Mutating a nanobody against a phage gp6-like head-tail connector protein

The surface this nanobody covers lies along a helix of the phage gp6-like head-tail connector protein, where nonpolar side chains sit among small serines and threonines.

Target sequence: MEQITNDVLEQFKARMRITHSAEDDNLKRLLSFSISAIKSSCGPFDINGTEDTDQRAKELVFERTRYAYNDAVEYFEDNFLSDLTSLGISLITTTTTTMSEG

Starting nanobody: QVQLQESGGGLVQAGGSLRLSCTTSGRLLSNMVLSWFRQAPGEEREFVGAIFNGGDISDYADSVKGRFTISRDNAKNTFYLQMNSLKTEDTAVYYCAAGRLGGFGIEEWFEYWGQGTQVTVSS

Predicted complex (target, then binder):
Amino acid sequence: MEQITNDVLEQFKARMRITHSAEDDNLKRLLSFSISAIKSSCGPFDINGTEDTDQRAKELVFERTRYAYNDAVEYFEDNFLSDLTSLGISLITTTTTTMSEG
Amino acid sequence: QVQLQESGGGLVQAGGSLRLSCTTSGRLLSNMVLSWFRQAPGEEREFVGAIFNGGDISDYADSVKGRFTISRDNAKNTFYLQMNSLKTEDTAVYYCAAGRLGGFGIEEWFEYWGQGTQVTVSS
Repeated sequence: MEQITNDVLEQFKARMRITHSAEDDNLKRLLSFSISAIKSSCGPFDINGTEDTDQRAKELVFERTRYAYNDAVEYFEDNFLSDLTSLGISLITTTTTTMSEG
Repeated sequence: QVQLQESGGGLVQAGGSLRLSCTTSGRLLSNMVLSWFRQAPGEEREFVGAIFNGGDISDYADSVKGRFTISRDNAKNTFYLQMNSLKTEDTAVYYCAAGRLGGFGIEEWFEYWGQGTQVTVSS
């Protein structure tokens, strides 16, 4: 399970307009689950990365986390199917290049 | 079990065009990604392009962008690779593949693969 940096947590809290720290441990848990879920559905990325695909993946991680925070995670995949598929296809080239070098 | 079969390969002059077909034994579901790969002798298998069967999403390798287009005909359980402005470096065995996202790694994403069809581009 990937560790959540304070920077990622604070970015998510800013997006949600959360100004307290009472839920930080739970938010980190939800963010970590969402990173794992997006990697499983779409492929590898770096949550702290600067590539276009990393930033697109980060947006999906934040949206999934928002759905989970609001007890609505079961609706996330259907609502974002096109975005998830687009990211997955974009990551095929990166994954294929890595497998070709391996 | 879904089976894929490529057809339409052959010999073509550089600058020419060729259309490959991939016929499936089952329905092309709306959540499938439909893709083409190729492999030249002594080289690793290379991604050519993919489309999403459920929407207007596609991407292609830089080496073929603007020259190759993937399309589908769901009524015929078939998808296609239209290859234009062919170059000698396009010579390879072409494989079609299909699958659903949600696996670990690229090979798990494409559950079904064809046997391959040879494309040879002569100068």

Numbering runs sequentially along each chain, without an antibody scheme. At the start, the binder's three loops (CDR1, CDR2 and CDR3) and its framework residue F47 cover the target from L81 to M99. Each variant mutates the current lead, the best binder so far. All structures and binding effects described here come from computation, not from measurement.

Variant 1. When A to S at position 50, G to S at position 55 and F to Y at position 104 enter the starting design, predicted binding improves. In CDR2, S50 keeps alanine's contact with target I89, while position 55 still has no stable partner. In CDR3, Y104 gains packing against target P44, a common pairing of aromatic ring and proline. The whole binder also shifts, so no single mutation can take the credit. All three carry forward.

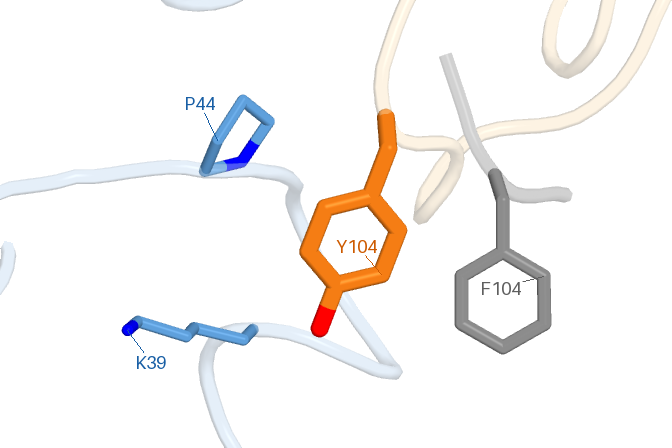
F to Y at position 104 near target K39 and P44, with the old binder overlaid on the new pose, the old side chain gray, the new one orange and target residues blue. Dashes in these pictures mark polar contacts in a single prediction; the text goes by what most predictions agree on, which may be fewer bonds.

Variant 2. Against the current lead, D to G at position 59, G to H at position 102 and G to V at position 103 compute as strongly negative for binding. In the lead, D59 of CDR2 hydrogen-bonds to target T93, and the G102 backbone in CDR3 bonds to that of target C42. The variant cannot be placed reliably; losing the aspartate or crowding the loop may be responsible.

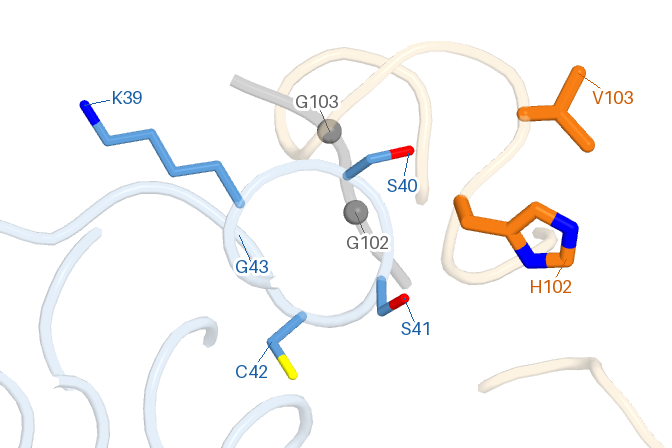
G to H at position 102 and G to V at position 103, overlaid on the earlier pose beside target K39 to G43.

Variant 3. Changing S to A at position 50 and S to T at position 58 is predicted to make the nanobody bind far worse. Both CDR2 serines lie against target I89, S58 only lightly. No dependable pose emerges, and the old contacts do not explain why such small changes cost so much.

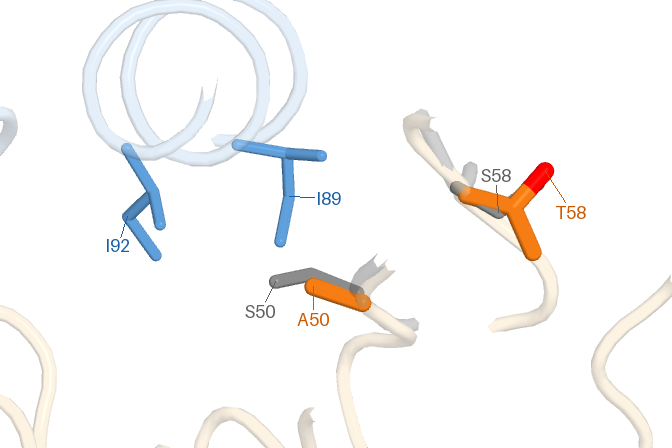
S to A at position 50 and S to T at position 58, overlaid on the earlier pose near target I89 and I92.

Variant 4. With I to L at position 57 and G to I at position 103, modelled binding declines sharply. The lead's I57, in CDR2, rests on target T85, S86 and I89, while G103 grazes target G43 and P44. The variant's placement is uncertain, but different branching at one site or added bulk at the other could spoil the fit.

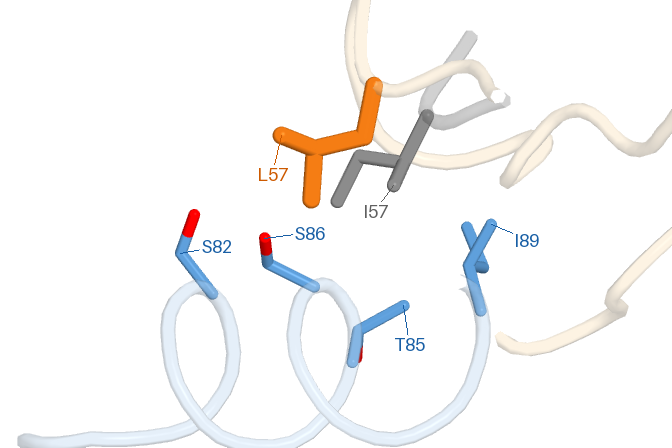
I to L at position 57, with target S82, T85, S86 and I89.

Variant 5. The computed effect of W to R at position 109 is strongly negative for binding. This CDR3 tryptophan spans target P44, L91, I92, T95 and T96. Arginine keeps I92 and hydrogen-bonds to T95, while binder F47 loses target T96. Even a new backbone bond from binder G103 to target K39 apparently cannot compensate for the loss of the broad ring.

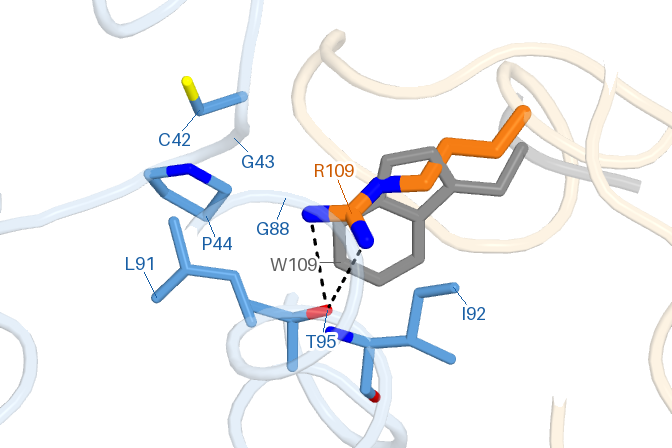
W to R at position 109, among target residues including P44, L91, I92 and T95.

Variant 6. Mutating F to H at position 52 and E to S at position 107 is expected to make the nanobody bind better. In CDR2, histidine covers target T85 and I89 as phenylalanine does, and position 107 in CDR3 has no lasting contact either way. A more polar ring may suit the neighboring threonine, though the contacts show no difference. Both mutations join the lead.

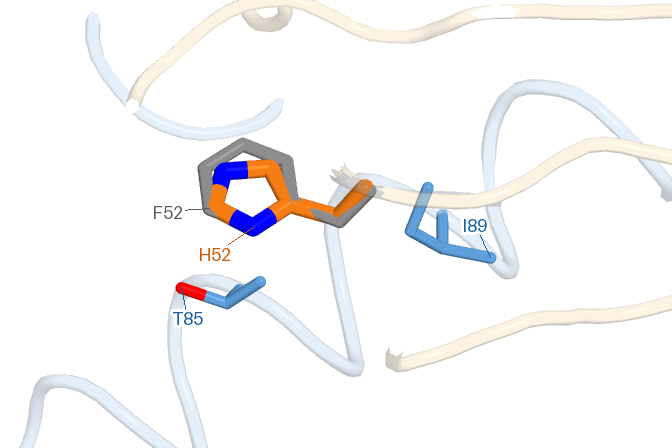
F to H at position 52, beside target T85 and I89.

Variant 7. When G to T at position 105 is introduced, predicted binding holds about steady. Neither residue engages the target from this CDR3 position. Nearby, binder G103 and Y104 gain hydrogen bonds to the target backbone at S40 and S36, and binder F110 replaces I106 on target T96. Extra hydrogen bonds need not mean a better design, and the lead keeps G105.

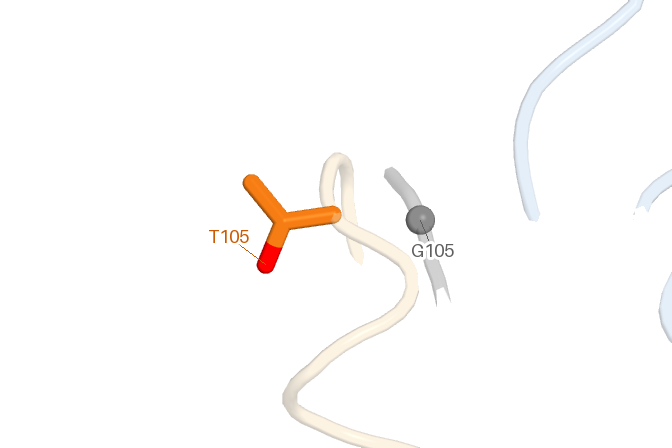
G to T at position 105, with no target residue close enough to draw.

Variant 8. Compared with the current lead, H to F at position 52 computes as strongly negative for binding. Histidine sits on target T85 and I89, whereas the reversion has no trustworthy pose. This isolates histidine's value in the present lead. Phenylalanine does pack here in earlier designs carrying E107, so its effect appears to depend on context.

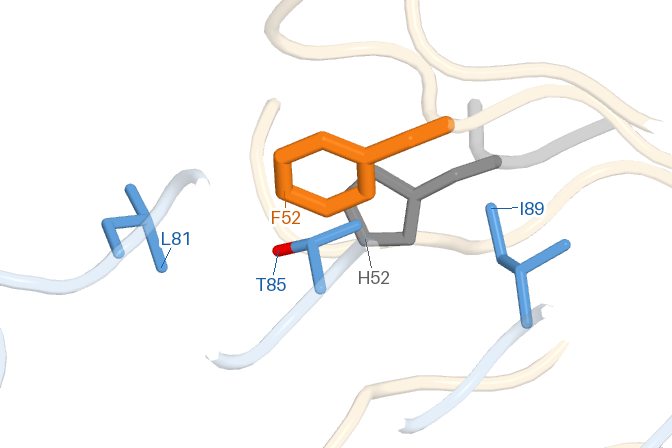
H to F at position 52, with target L81, T85 and I89.

Variant 9. Changing H to N at position 52 makes modelled binding far worse. Asparagine offers similar hydrogen-bonding groups but lacks the ring that lies on target T85 and I89, and the variant finds no clear placement. Polarity alone seems insufficient.

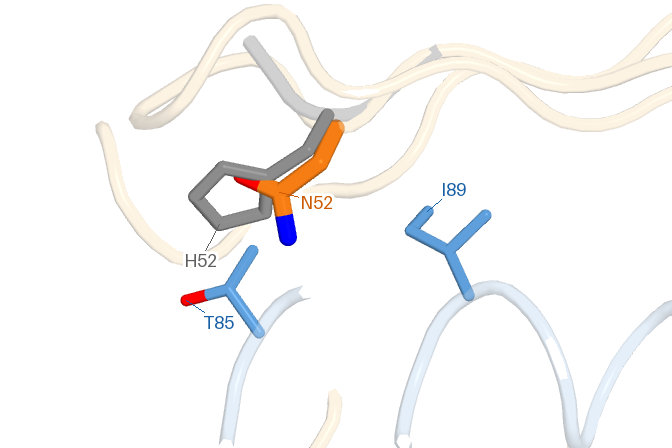
H to N at position 52, overlaid on the earlier pose beside target T85 and I89.

Variant 10. When S to F at position 58 and L to Q at position 101 enter the lead, predicted binding falls steeply. S58 only brushes target I89, while L101 in CDR3 fits against target T85, G88 and I89. The new pose is unresolved; phenylalanine may be too large, or glutamine too polar for that patch.

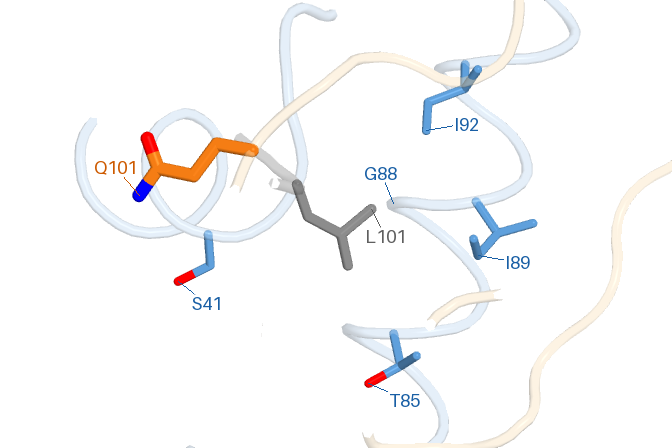
L to Q at position 101, overlaid on the earlier pose near target residues including T85, G88 and I89.

Variant 11. The computed outcome of V to M at position 33, S to W at position 50 and G to W at position 102 is strongly negative for binding. V33 in CDR1 contacts target I89 and I92, with S50 just reaching both, and G102 skims target K39 to G43. All three residues grow, so crowding is plausible, although there is no reliable pose to confirm it.

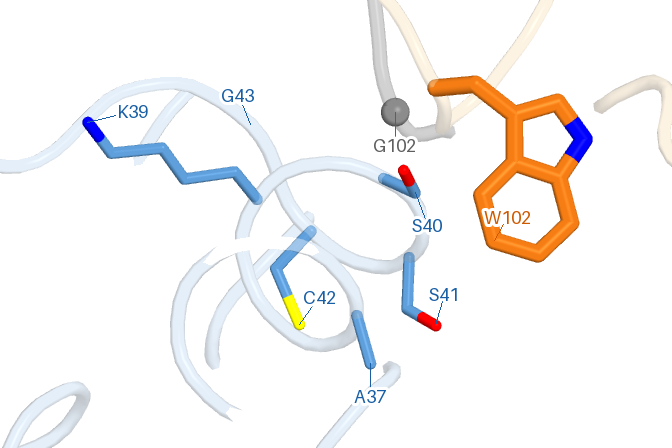
G to W at position 102, with target A37 and K39 to G43.

Variant 12. Mutating S to A at position 50 and G to I at position 102 is predicted to make binding much worse. One removes a hydroxyl near target I89 and I92; the other adds a branched side chain beside target K39 to G43. The variant cannot be positioned with confidence, and either change could be at fault.

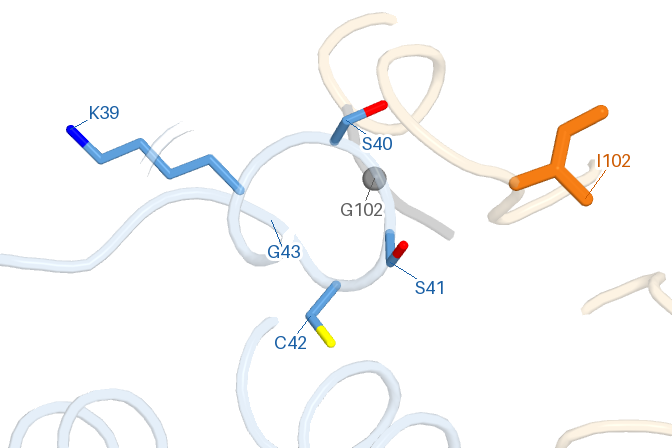
G to I at position 102, overlaid on the earlier pose along target K39 to G43.

Variant 13. With I to T at position 57, G to F at position 102 and G to L at position 103, modelled binding drops greatly. T57 retains target S86 and I89 but loses T85. F102 reaches target S41, L81 and L84, while L103 gives up glycine's light contact with target G43 and P44. Binder I106 also leaves target T96. The new aromatic packing seems not to repay these losses.

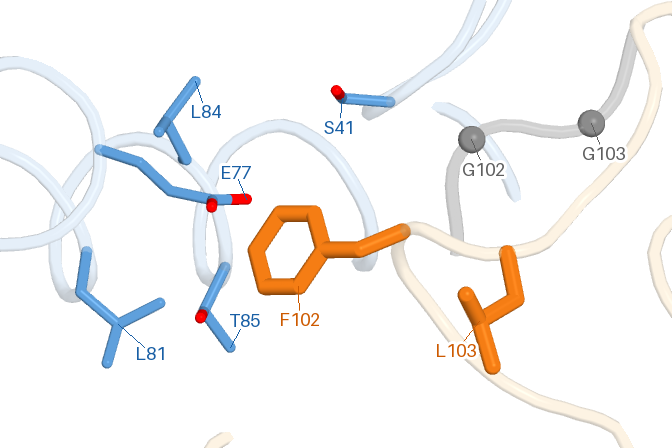
G to F at position 102 and G to L at position 103, with the old binder overlaid on the new pose near target residues including S41, L81 and L84.

Variant 14. Against the current lead, H to T at position 52, S to L at position 55 and Y to S at position 104 compute as strongly negative for binding. T52 still meets target T85 and I89, and L55 extends a slight touch on target T85 into packing on L81 and T85. Y104, however, lies against target K39 and P44, whereas serine merely grazes P44 and T95. Losing one or both rings may outweigh the leucine's contacts.

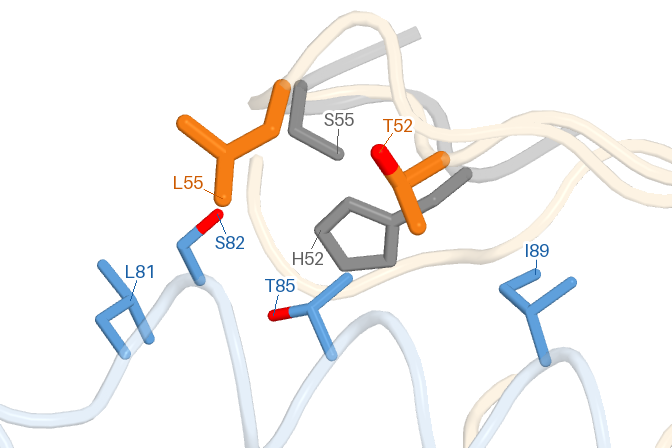
H to T at position 52 and S to L at position 55, with target L81, S82, T85 and I89.

Variant 15. Changing E to K at position 111 is expected to make the nanobody bind better. Neither residue holds a target contact from this CDR3 position, but binder G103 gains backbone hydrogen bonds with target K39 and S40, while binder I106 loses target T96. The charge reversal may reshape the loop or suit the target's net negative charge. K111 is kept.

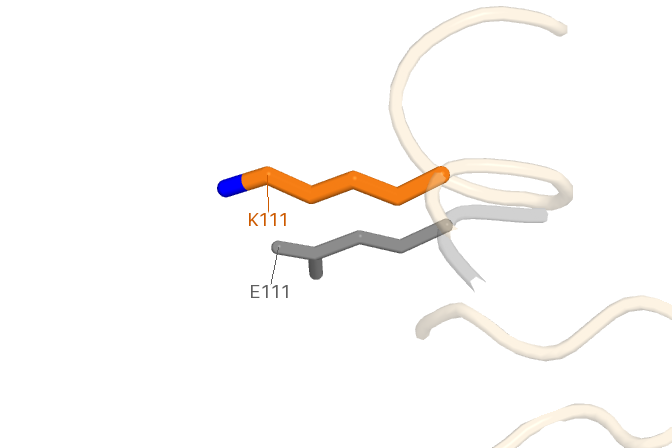
E to K at position 111, with no target residue close enough to draw.

Variant 16. When I to L at position 106 and F to L at position 110 are introduced, predicted binding declines sharply. In CDR3, position 106 trades packing on target M99 for a faint touch on T95, and position 110 loses target I92 and T96. Leucine is also nonpolar, which suggests that shape and reach matter here.

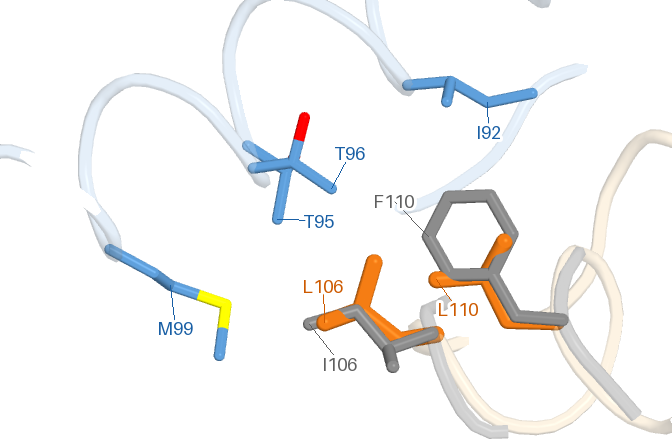
I to L at position 106 and F to L at position 110, with target I92, T95, T96 and M99.

Variant 17. The computed effect of S to M at position 58, L to N at position 101 and G to Q at position 102 is strongly negative for binding. Asparagine replaces the leucine on target T85, G88 and I89, and the other mutations add bulk beside target I89 and K39 to G43. Either polarity or crowding could explain the loss, but no convincing pose is available.

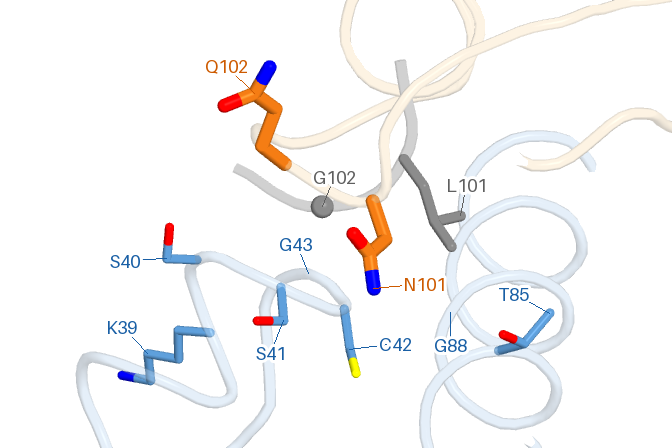
L to N at position 101 and G to Q at position 102, with target K39 to G43, T85 and G88.

The best design overall is variant 15, which carries S50, H52, S55, Y104, S107 and K111. It is predicted to bind far better than the start, with moderate confidence in the modelled interface.

Final nanobody: QVQLQESGGGLVQAGGSLRLSCTTSGRLLSNMVLSWFRQAPGEEREFVGSIHNGSDISDYADSVKGRFTISRDNAKNTFYLQMNSLKTEDTAVYYCAAGRLGGYGISEWFKYWGQGTQVTVSS

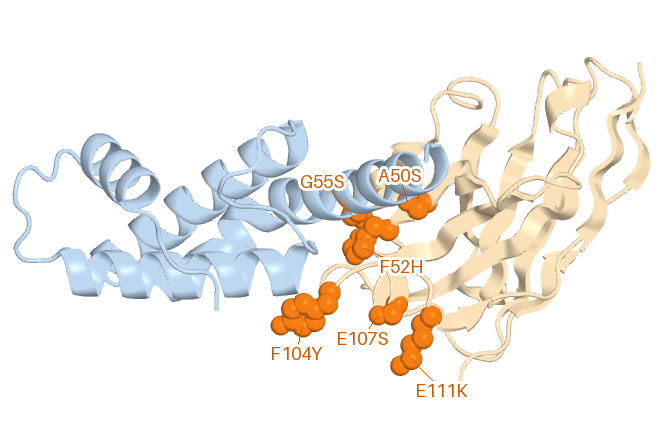
The final complex, with the target pale blue, the binder pale orange and side chains that differ from the start as orange spheres.

Against this target, the predictions favor closely fitted, largely nonpolar coverage of the helix. Binder I57 and L101 supply aliphatic packing around target T85 and I89, alongside position 52, where histidine is preferred to phenylalanine or asparagine. Binder V33 and the aromatic F47, W109 and F110 surround target I92, while binder I106 reaches target M99 and binder D59 hydrogen-bonds to target T93.

The predictions also favor lysine over glutamate at binder position 111, and glycines at 102 and 103, where the backbone approaches target K39 to P44. They disfavor replacing the W109 ring with arginine. On the weaker evidence of combined mutations, they also argue against enlarging those glycines or S58, making L101 polar, or removing the rings at 104 and 110.